# Nanobody variants against a YodL-like protein

The target was a YodL-like protein from Bacillaceae: MLKSKRLSWSALRKKDYEIALFQTEHPRDRKGYRMVYRGIINAESHFDVVTKVFKMFNIKDLIPKNYQGRTVMSGDIIMIVDHYEKKRYYRLQSGGWTEVNRLHVC

Starting nanobody (VHH), numbered sequentially along the chain: EVQLQESGGGLVQAGGSLRLSCAASGSIASFYRMGWYRQAPGKQREVVAVIYSDGTTNYVDSVKGRFTISRDNAKNTVYLQMNSLKPEDTAVYYCNVRRGILSDDSEWGKGTLVTVSS

Structure prediction before any mutation:
């Protein structure tokens, strides 16, 4: 059976991702992003990271102590940092998370 | 460009302690973030601990309570104090620094081997 191979493969795919969450002062702003959270998220993929971050900041009991930002909503950007300097930026939009250029957070 | 040199690795029995040092060739006071990473045989390099310019830190869950990252800006050195070492902590440990939040600039050390025997 392939069950043990799938369990082993799934466990090997989880990694610790360093992330940063960026928000503007008002949700409709096009610039003026500021970093509101930094953390390390254990996840299987970038999709899993952004899903976990969304849950973390939209479920009351999961919100980190001393967090000063708003709940995660459209326009917010998550930066995911891979340990090989690979940085990806994802912005939440009506259809989900879309990769964007780092200049959007400038 | 800053050059980084790790030291303090070695062979230690489980339950033991080591302190890793990462000496920089120039000032580290202006770097946004400094960190320790490790790569075990057959695995990808993974983050262990990070320290930011404001002094705050983040750790992976597997090392919380056992490892402490710190820095000494006067000595241009980043430390990793490793206590209660386990065989699964066996890896090459790398120091990494990044200048800015969004910067692509980063520097890696050459690594120091930590072997934890049972």
């Amino acid at each position: 059976m392939l069950k043990s191979k799938r369990l082993s493969w799934s466990a090997l795919r989880k990694k610790d991702y360093e992330i940063a969450l960026f928000q503007t002062e008002h949700p409709r702003d096009r610039k003026g992003y500021r970093m509101v959270y930094r953390g390390i998220i254990n996840a299987e993929s970038h999709f899993d990271v952004v899903t976990k971050v969304f849950k973390m900041f939209n479920i009351k009991d999961l919100i980190p102590k001393n967090y000063q930002g708003r709940t995660v909503m459209s326009g917010d950007i998550i930066m995911i940092v891979d340990h090989y300097e690979k940085k990806r930026y994802y912005r939440l939009q009506s259809g989900g998370w879309t990769e964007v250029n780092r200049l959007h957070v400038c | 460009e800053v050059q980084l040199q790790e030291s303090g690795g070695g062979l230690v029995q489980a339950g033991g302690s080591l302190r890793l040092s990462c000496a920089a060739s120039g000032s580290i006071a202006s770097f946004y973030r400094m960190g320790w990473y490790r790569q075990a045989p057959g695995k990808q390099r993974e983050v262990v601990a990070v320290i930011y310019s404001d002094g705050t830190t983040n750790y992976v869950d597997s090392v919380k309570g056992r490892f402490t990252i710190s820095r000494d800006n006067a000595k241009n050195t980043v430390y990793l104090q490793m206590n209660s070492l386990k065989p699964e902590d066996t890896a090459v440990y790398y120091c990494n620094v990044r200048r800015g939040i969004l910067s692509d600039d980063s520097e890696w050390g050459k690594g120091t081997l930590v072997t934890v025997s049972s």

All structures were modeled, and all binding outcomes are predictions drawn from those models rather than measurements.

## V50I

Under the V50I swap, predicted binding was essentially unchanged. V50 in CDR2 only grazed target E18, whereas the larger isoleucine packed against E18 and I40. Binder R33 also gained a salt bridge to target E85. These additions brought no clear benefit, and the starting design remained the reference.

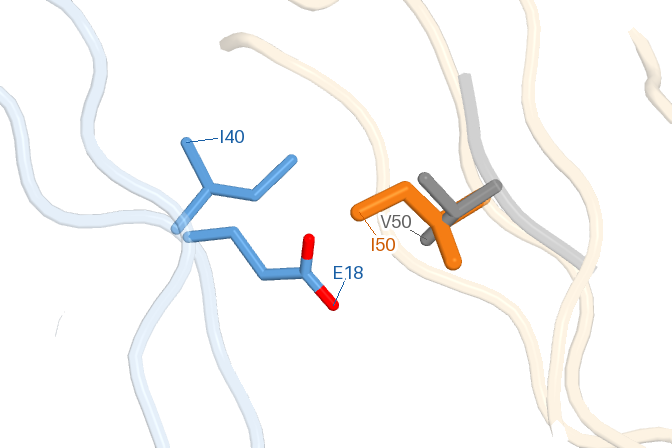
V50I with target E18 and I40, showing the old side chain in gray, the new one in orange and target residues in blue. Throughout, dashed lines are the polar contacts of just the one model drawn; the discussion ignores those that don't recur across predictions.

## T56L

The T56L mutant was compared with the reference, and its predicted binding was better. In CDR2, threonine's hydrogen bond to target R38 gave way to leucine packing, which may suit the hydrocarbon stretch of the arginine side chain. Binder Y32 gained packing on target M35, binder R33 a salt bridge to target E85, and binder N58 a hydrogen bond to the R38 backbone. T56L became the reference.

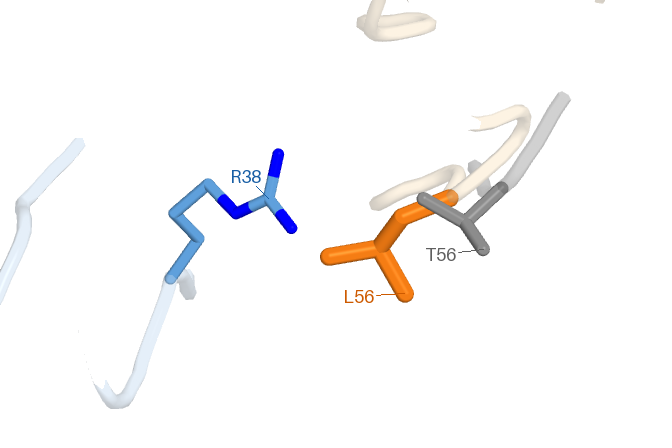
T56L beside target R38.

## L102D

L102D weakened predicted binding. This CDR3 leucine had rested on target Y89 and V105. Aspartate instead formed a salt bridge with target R102 and hydrogen bonds to Y89 and the K87 backbone, while binder R98 lost its salt bridge to target E18. In this background, the polar contacts apparently did not repay the lost nonpolar packing, and the swap was not kept.

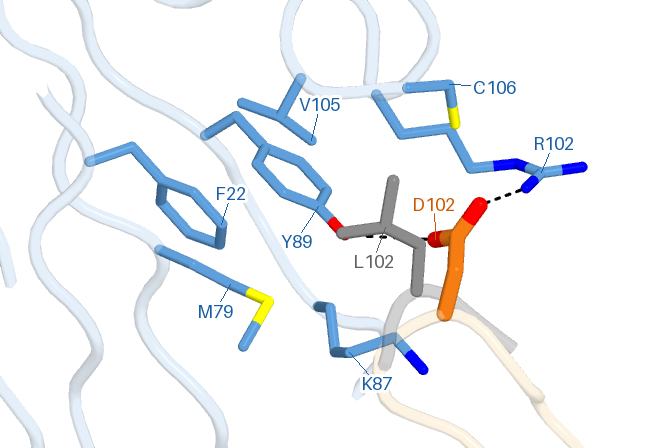
L102D among target residues including K87, Y89, R102 and V105.

## N58K

When evaluated, N58K was predicted to bind more weakly than the reference. Lysine preserved this CDR2 position's packing on target G39 and I40 but not its hydrogen bond to the R38 backbone. The contacts of binder V60 with target I40 and binder R98 with target E18 also disappeared. A positive charge may be unwelcome so near R38, and asparagine was retained.

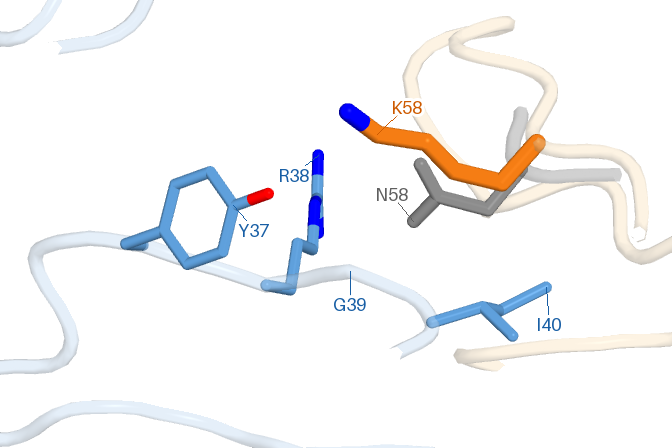
N58K with target Y37, R38, G39 and I40.

## D104Y

For D104Y, the computed verdict was strongly unfavorable. D104 in CDR3 made only marginal contact with target K87 and R102, yet the mutant could not be placed confidently on the target. A negative charge near these basic residues may have been useful, but the contacts did not explain so large a loss. The swap was dropped.

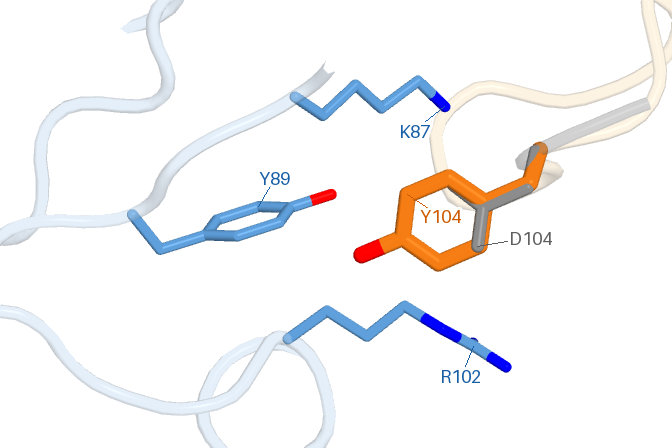
D104Y near target K87, Y89 and R102.

## D54E

Under the D54E swap, the modeled interaction was disfavored. Both acids formed a salt bridge from CDR2 to target R38, but binder Y32, N96 and R98 lost their contacts with target M35, E85 and E18, respectively. Accommodating the longer side chain may have shifted the binder, and aspartate stayed.

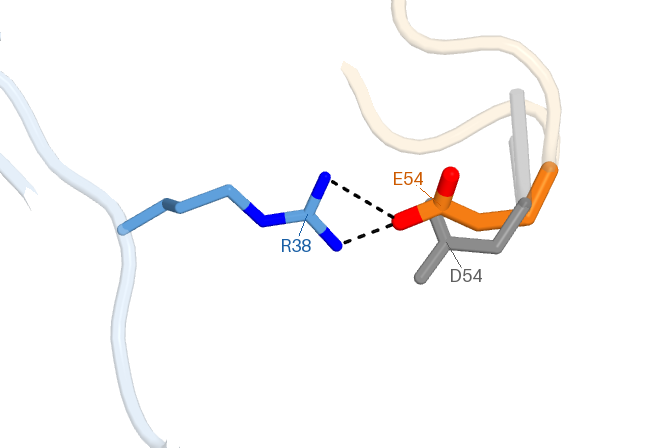
D54E beside target R38.

## N58F

Against the reference, the predicted binding of N58F was judged far worse. No reliable complex emerged to compare with asparagine's backbone hydrogen bond and packing along target R38 to I40. A rigid aromatic ring may be too bulky there, and the mutant was discarded.

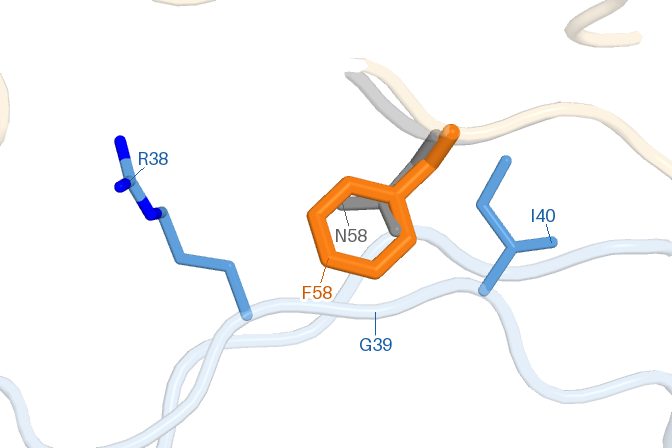
N58F with target R38, G39 and I40.

## R98K

R98K sharply weakened predicted binding. R98 in CDR3 had formed salt bridges with target E18 and E85, despite lying near the like-charged K87. Lysine kept the charge but gave no confident binding geometry. Spanning both glutamates probably requires arginine's reach and broad guanidinium group, and R98 was retained.

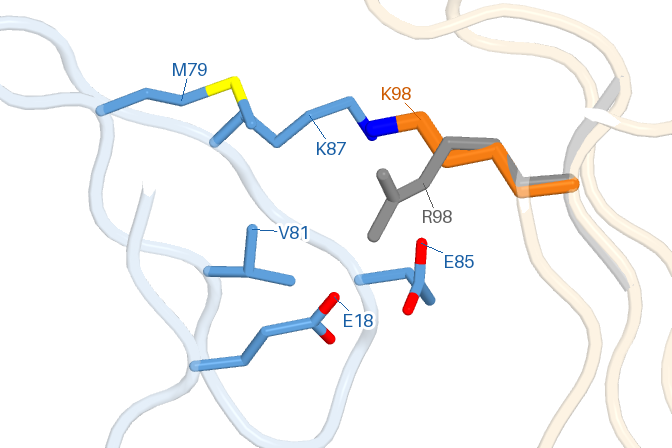
R98K laid onto the earlier design's pose, with target E18, M79, V81, E85 and K87.

## Y59F

Evaluation of Y59F predicted binding about as strong as that of the reference. Either ring at this CDR2 position only brushed target I40, suggesting that the hydroxyl contributed little to the interface. Binder L102 gained packing on target F22, and the reference did not change.

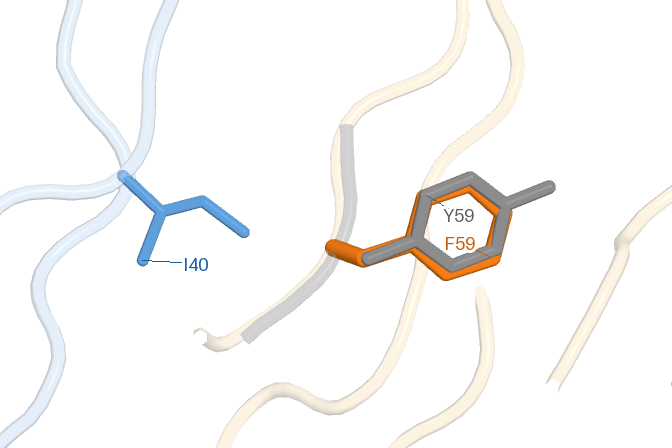
Y59F near target I40.

## I101T

The predicted verdict on I101T was unfavorable. Isoleucine in CDR3 had packed on target F22, whereas threonine touched M35 instead. A smaller, more polar side chain probably covered this hydrophobic patch less well, and the swap was rejected.

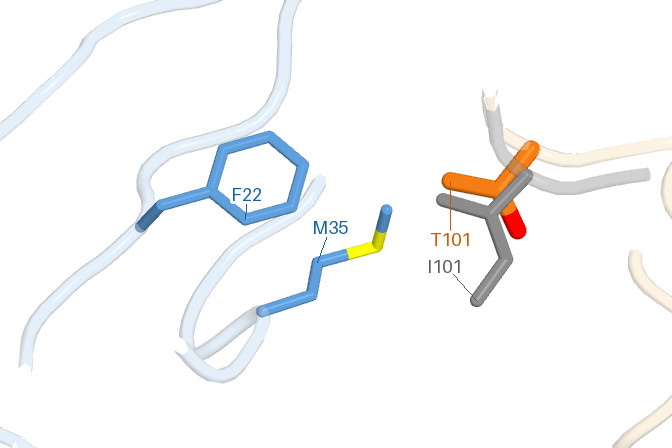
I101T with target F22 and M35.

## N58T

With N58T, the modeled interaction was strongly disfavored. The mutant had no dependable pose, so its contacts could not be read. Threonine is short and branches next to the backbone, and may have been unable to lie along target G39 and I40 as asparagine did. It was not adopted.

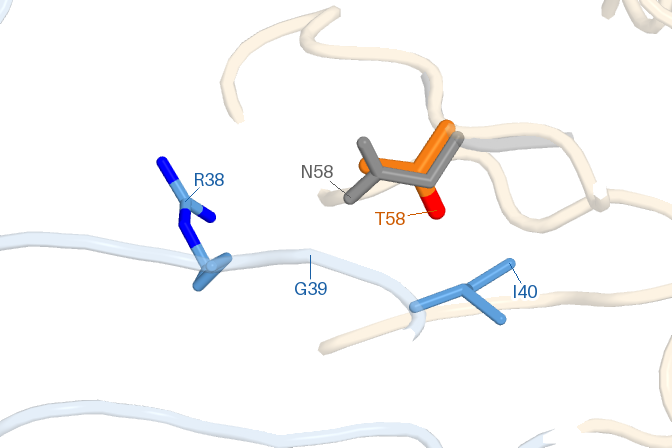
N58T with target R38, G39 and I40.

## N96K

N96K was assessed against the reference, and its predicted binding was much worse. Like asparagine, lysine at the base of CDR3 packed on target E85, but it formed no salt bridge. Binder R98 meanwhile lost its bridge to target E18. The added charge may have disturbed that nearby arginine, and N96 was kept.

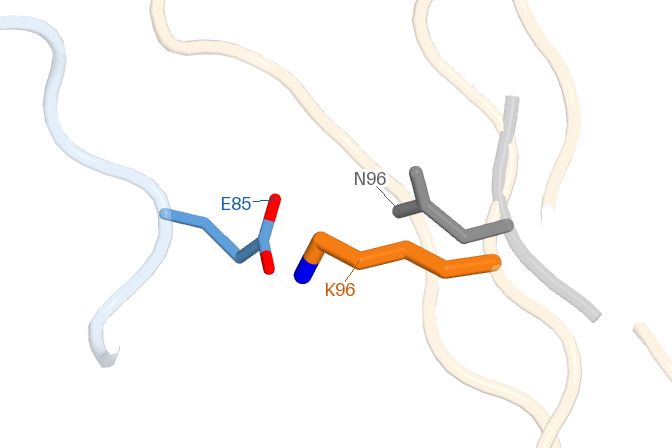
N96K beside target E85.

## N58G

N58G greatly weakened predicted binding and left the binder's placement uncertain. Glycine removed the side chain that had packed on target G39 and I40, and probably made CDR2 more flexible as well. The reference stood.

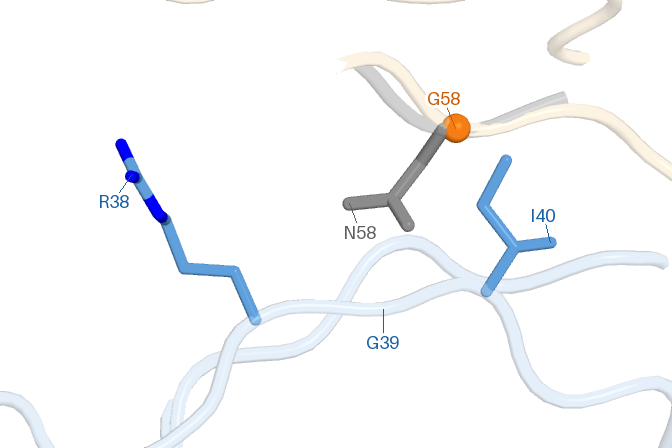
N58G with target R38, G39 and I40.

## I101L

On evaluation, I101L was expected to bind more weakly than the reference. Leucine kept the contact with target F22 and added M35, but binder Y32 lost M35 and binder N96 lost target E85. The altered branching may have redistributed packing without improving it, and the swap was set aside.

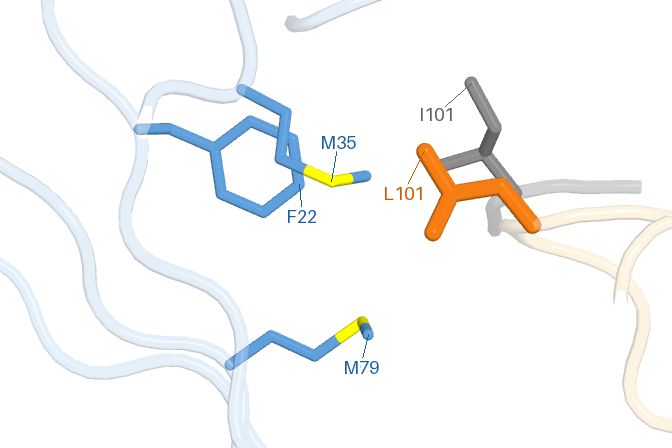
I101L with target F22, M35 and M79.

## N58F+I101W+S106H

For N58F+I101W+S106H, the computed verdict was strongly unfavorable. The original residues had contacted target R38 to I40, F22 and E85, respectively, and the mutant yielded no trustworthy pose. N58F alone had behaved similarly, so the result said little about the two CDR3 swaps. None was carried forward from this mutant.

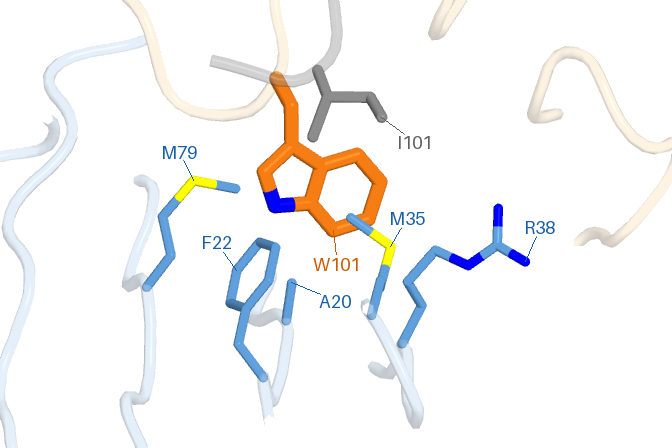
I101W laid onto the earlier design's pose, with target A20, F22, M35, R38 and M79.

## N58L

Under the N58L swap, the modeled interaction was strongly favored. Leucine gave up the backbone hydrogen bond but packed along target R38, G39 and I40. Binder R33 and V50 gained packing on target E18, and binder R98 on E85, although binder Y37 lost its hydrogen bond to E85.

Taken with the lysine, phenylalanine, threonine and glycine mutants, this suggested that fit mattered more than the hydrogen bond. Leucine resembles asparagine in size and branching while offering a nonpolar surface. The design carrying T56L+N58L became the reference.

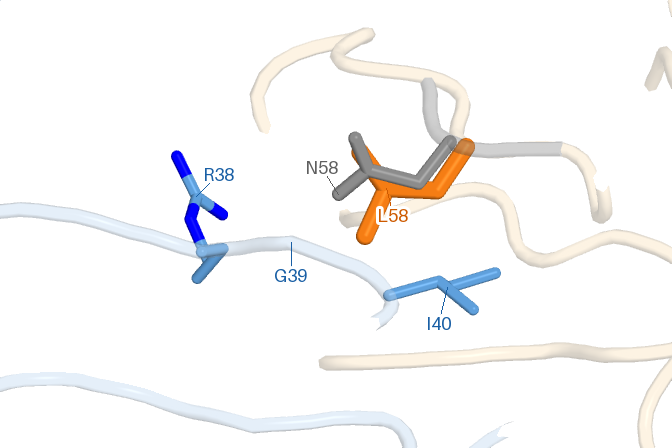
N58L with target R38, G39 and I40.

## V50I+I101W+L102D

V50I+I101W+L102D was compared with the new reference, and its predicted binding was better. Binder I50 added target I40 to its E18 contact. W101 kept isoleucine's contacts with target F22 and M35 and extended to M79, Y89, R102 and V105. D102 gave up leucine's packing on target F22, Y89 and V105 and formed a salt bridge with R102. Binder D104 lost its own bridge to R102, while binder Y37 regained its hydrogen bond to target E85.

In earlier backgrounds, V50I alone had been neutral and L102D alone unfavorable. Tryptophan may have taken over the hydrophobic role of L102, leaving that position free to pair with the target arginine, but no mutant isolated I101W. All three swaps were kept.

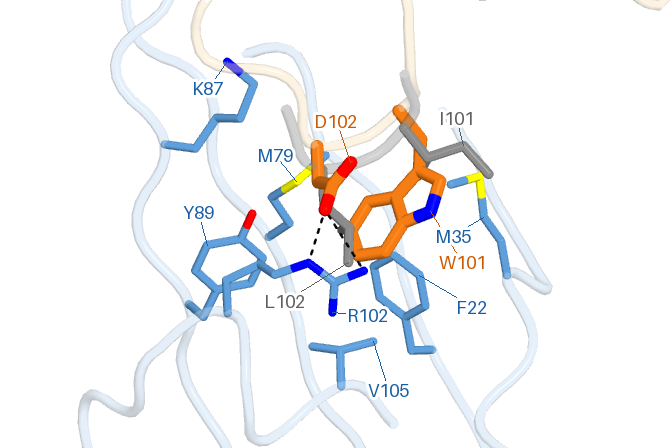
I101W and L102D with target F22, M35, M79, K87, Y89, R102 and V105.

## Final design and target preferences

The best design carried V50I+T56L+N58L+I101W+L102D and was predicted to bind far better than the start, with a confidently modeled interface.

Final sequence: EVQLQESGGGLVQAGGSLRLSCAASGSIASFYRMGWYRQAPGKQREVVAIIYSDGLTLYVDSVKGRFTISRDNAKNTVYLQMNSLKPEDTAVYYCNVRRGWDSDDSEWGKGTLVTVSS

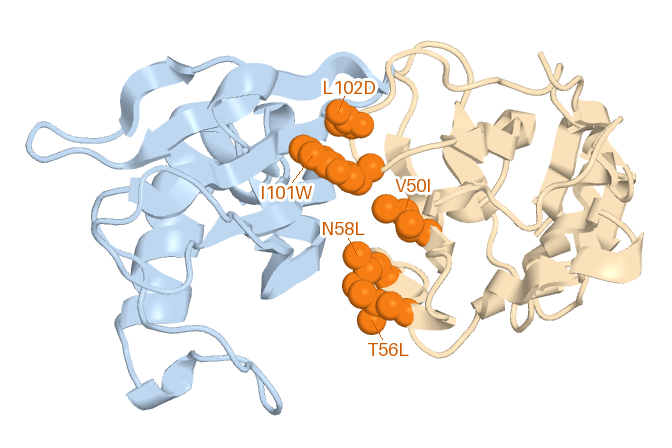
The final complex, with the target in pale blue, the binder in pale orange and side chains that differ from the start as orange spheres.

Along target R38 to I40, the predictions favored leucine at binder positions 56 and 58, with a short acid at 54 pairing with R38. Position 58 was selective: charged, aromatic, β-branched and absent side chains all fared worse. Valine or isoleucine served at 50, and either tyrosine or phenylalanine at 59.

Target E18 and E85 were met by binder R33 and R98, and the predictions favored keeping arginine at 98. Binder Y52 and Y37 added hydrogen bonds to these glutamates, though neither was varied.

The target patch around F22, M35, Y89 and V105 appeared to need hydrophobic cover from CDR3, supplied either by I101 with L102 or by W101 in the final combination. An acid at 102 was favored only in that combination. The predictions argued against threonine or leucine at 101, lysine at 96 or 98, glutamate at 54 and tyrosine at 104.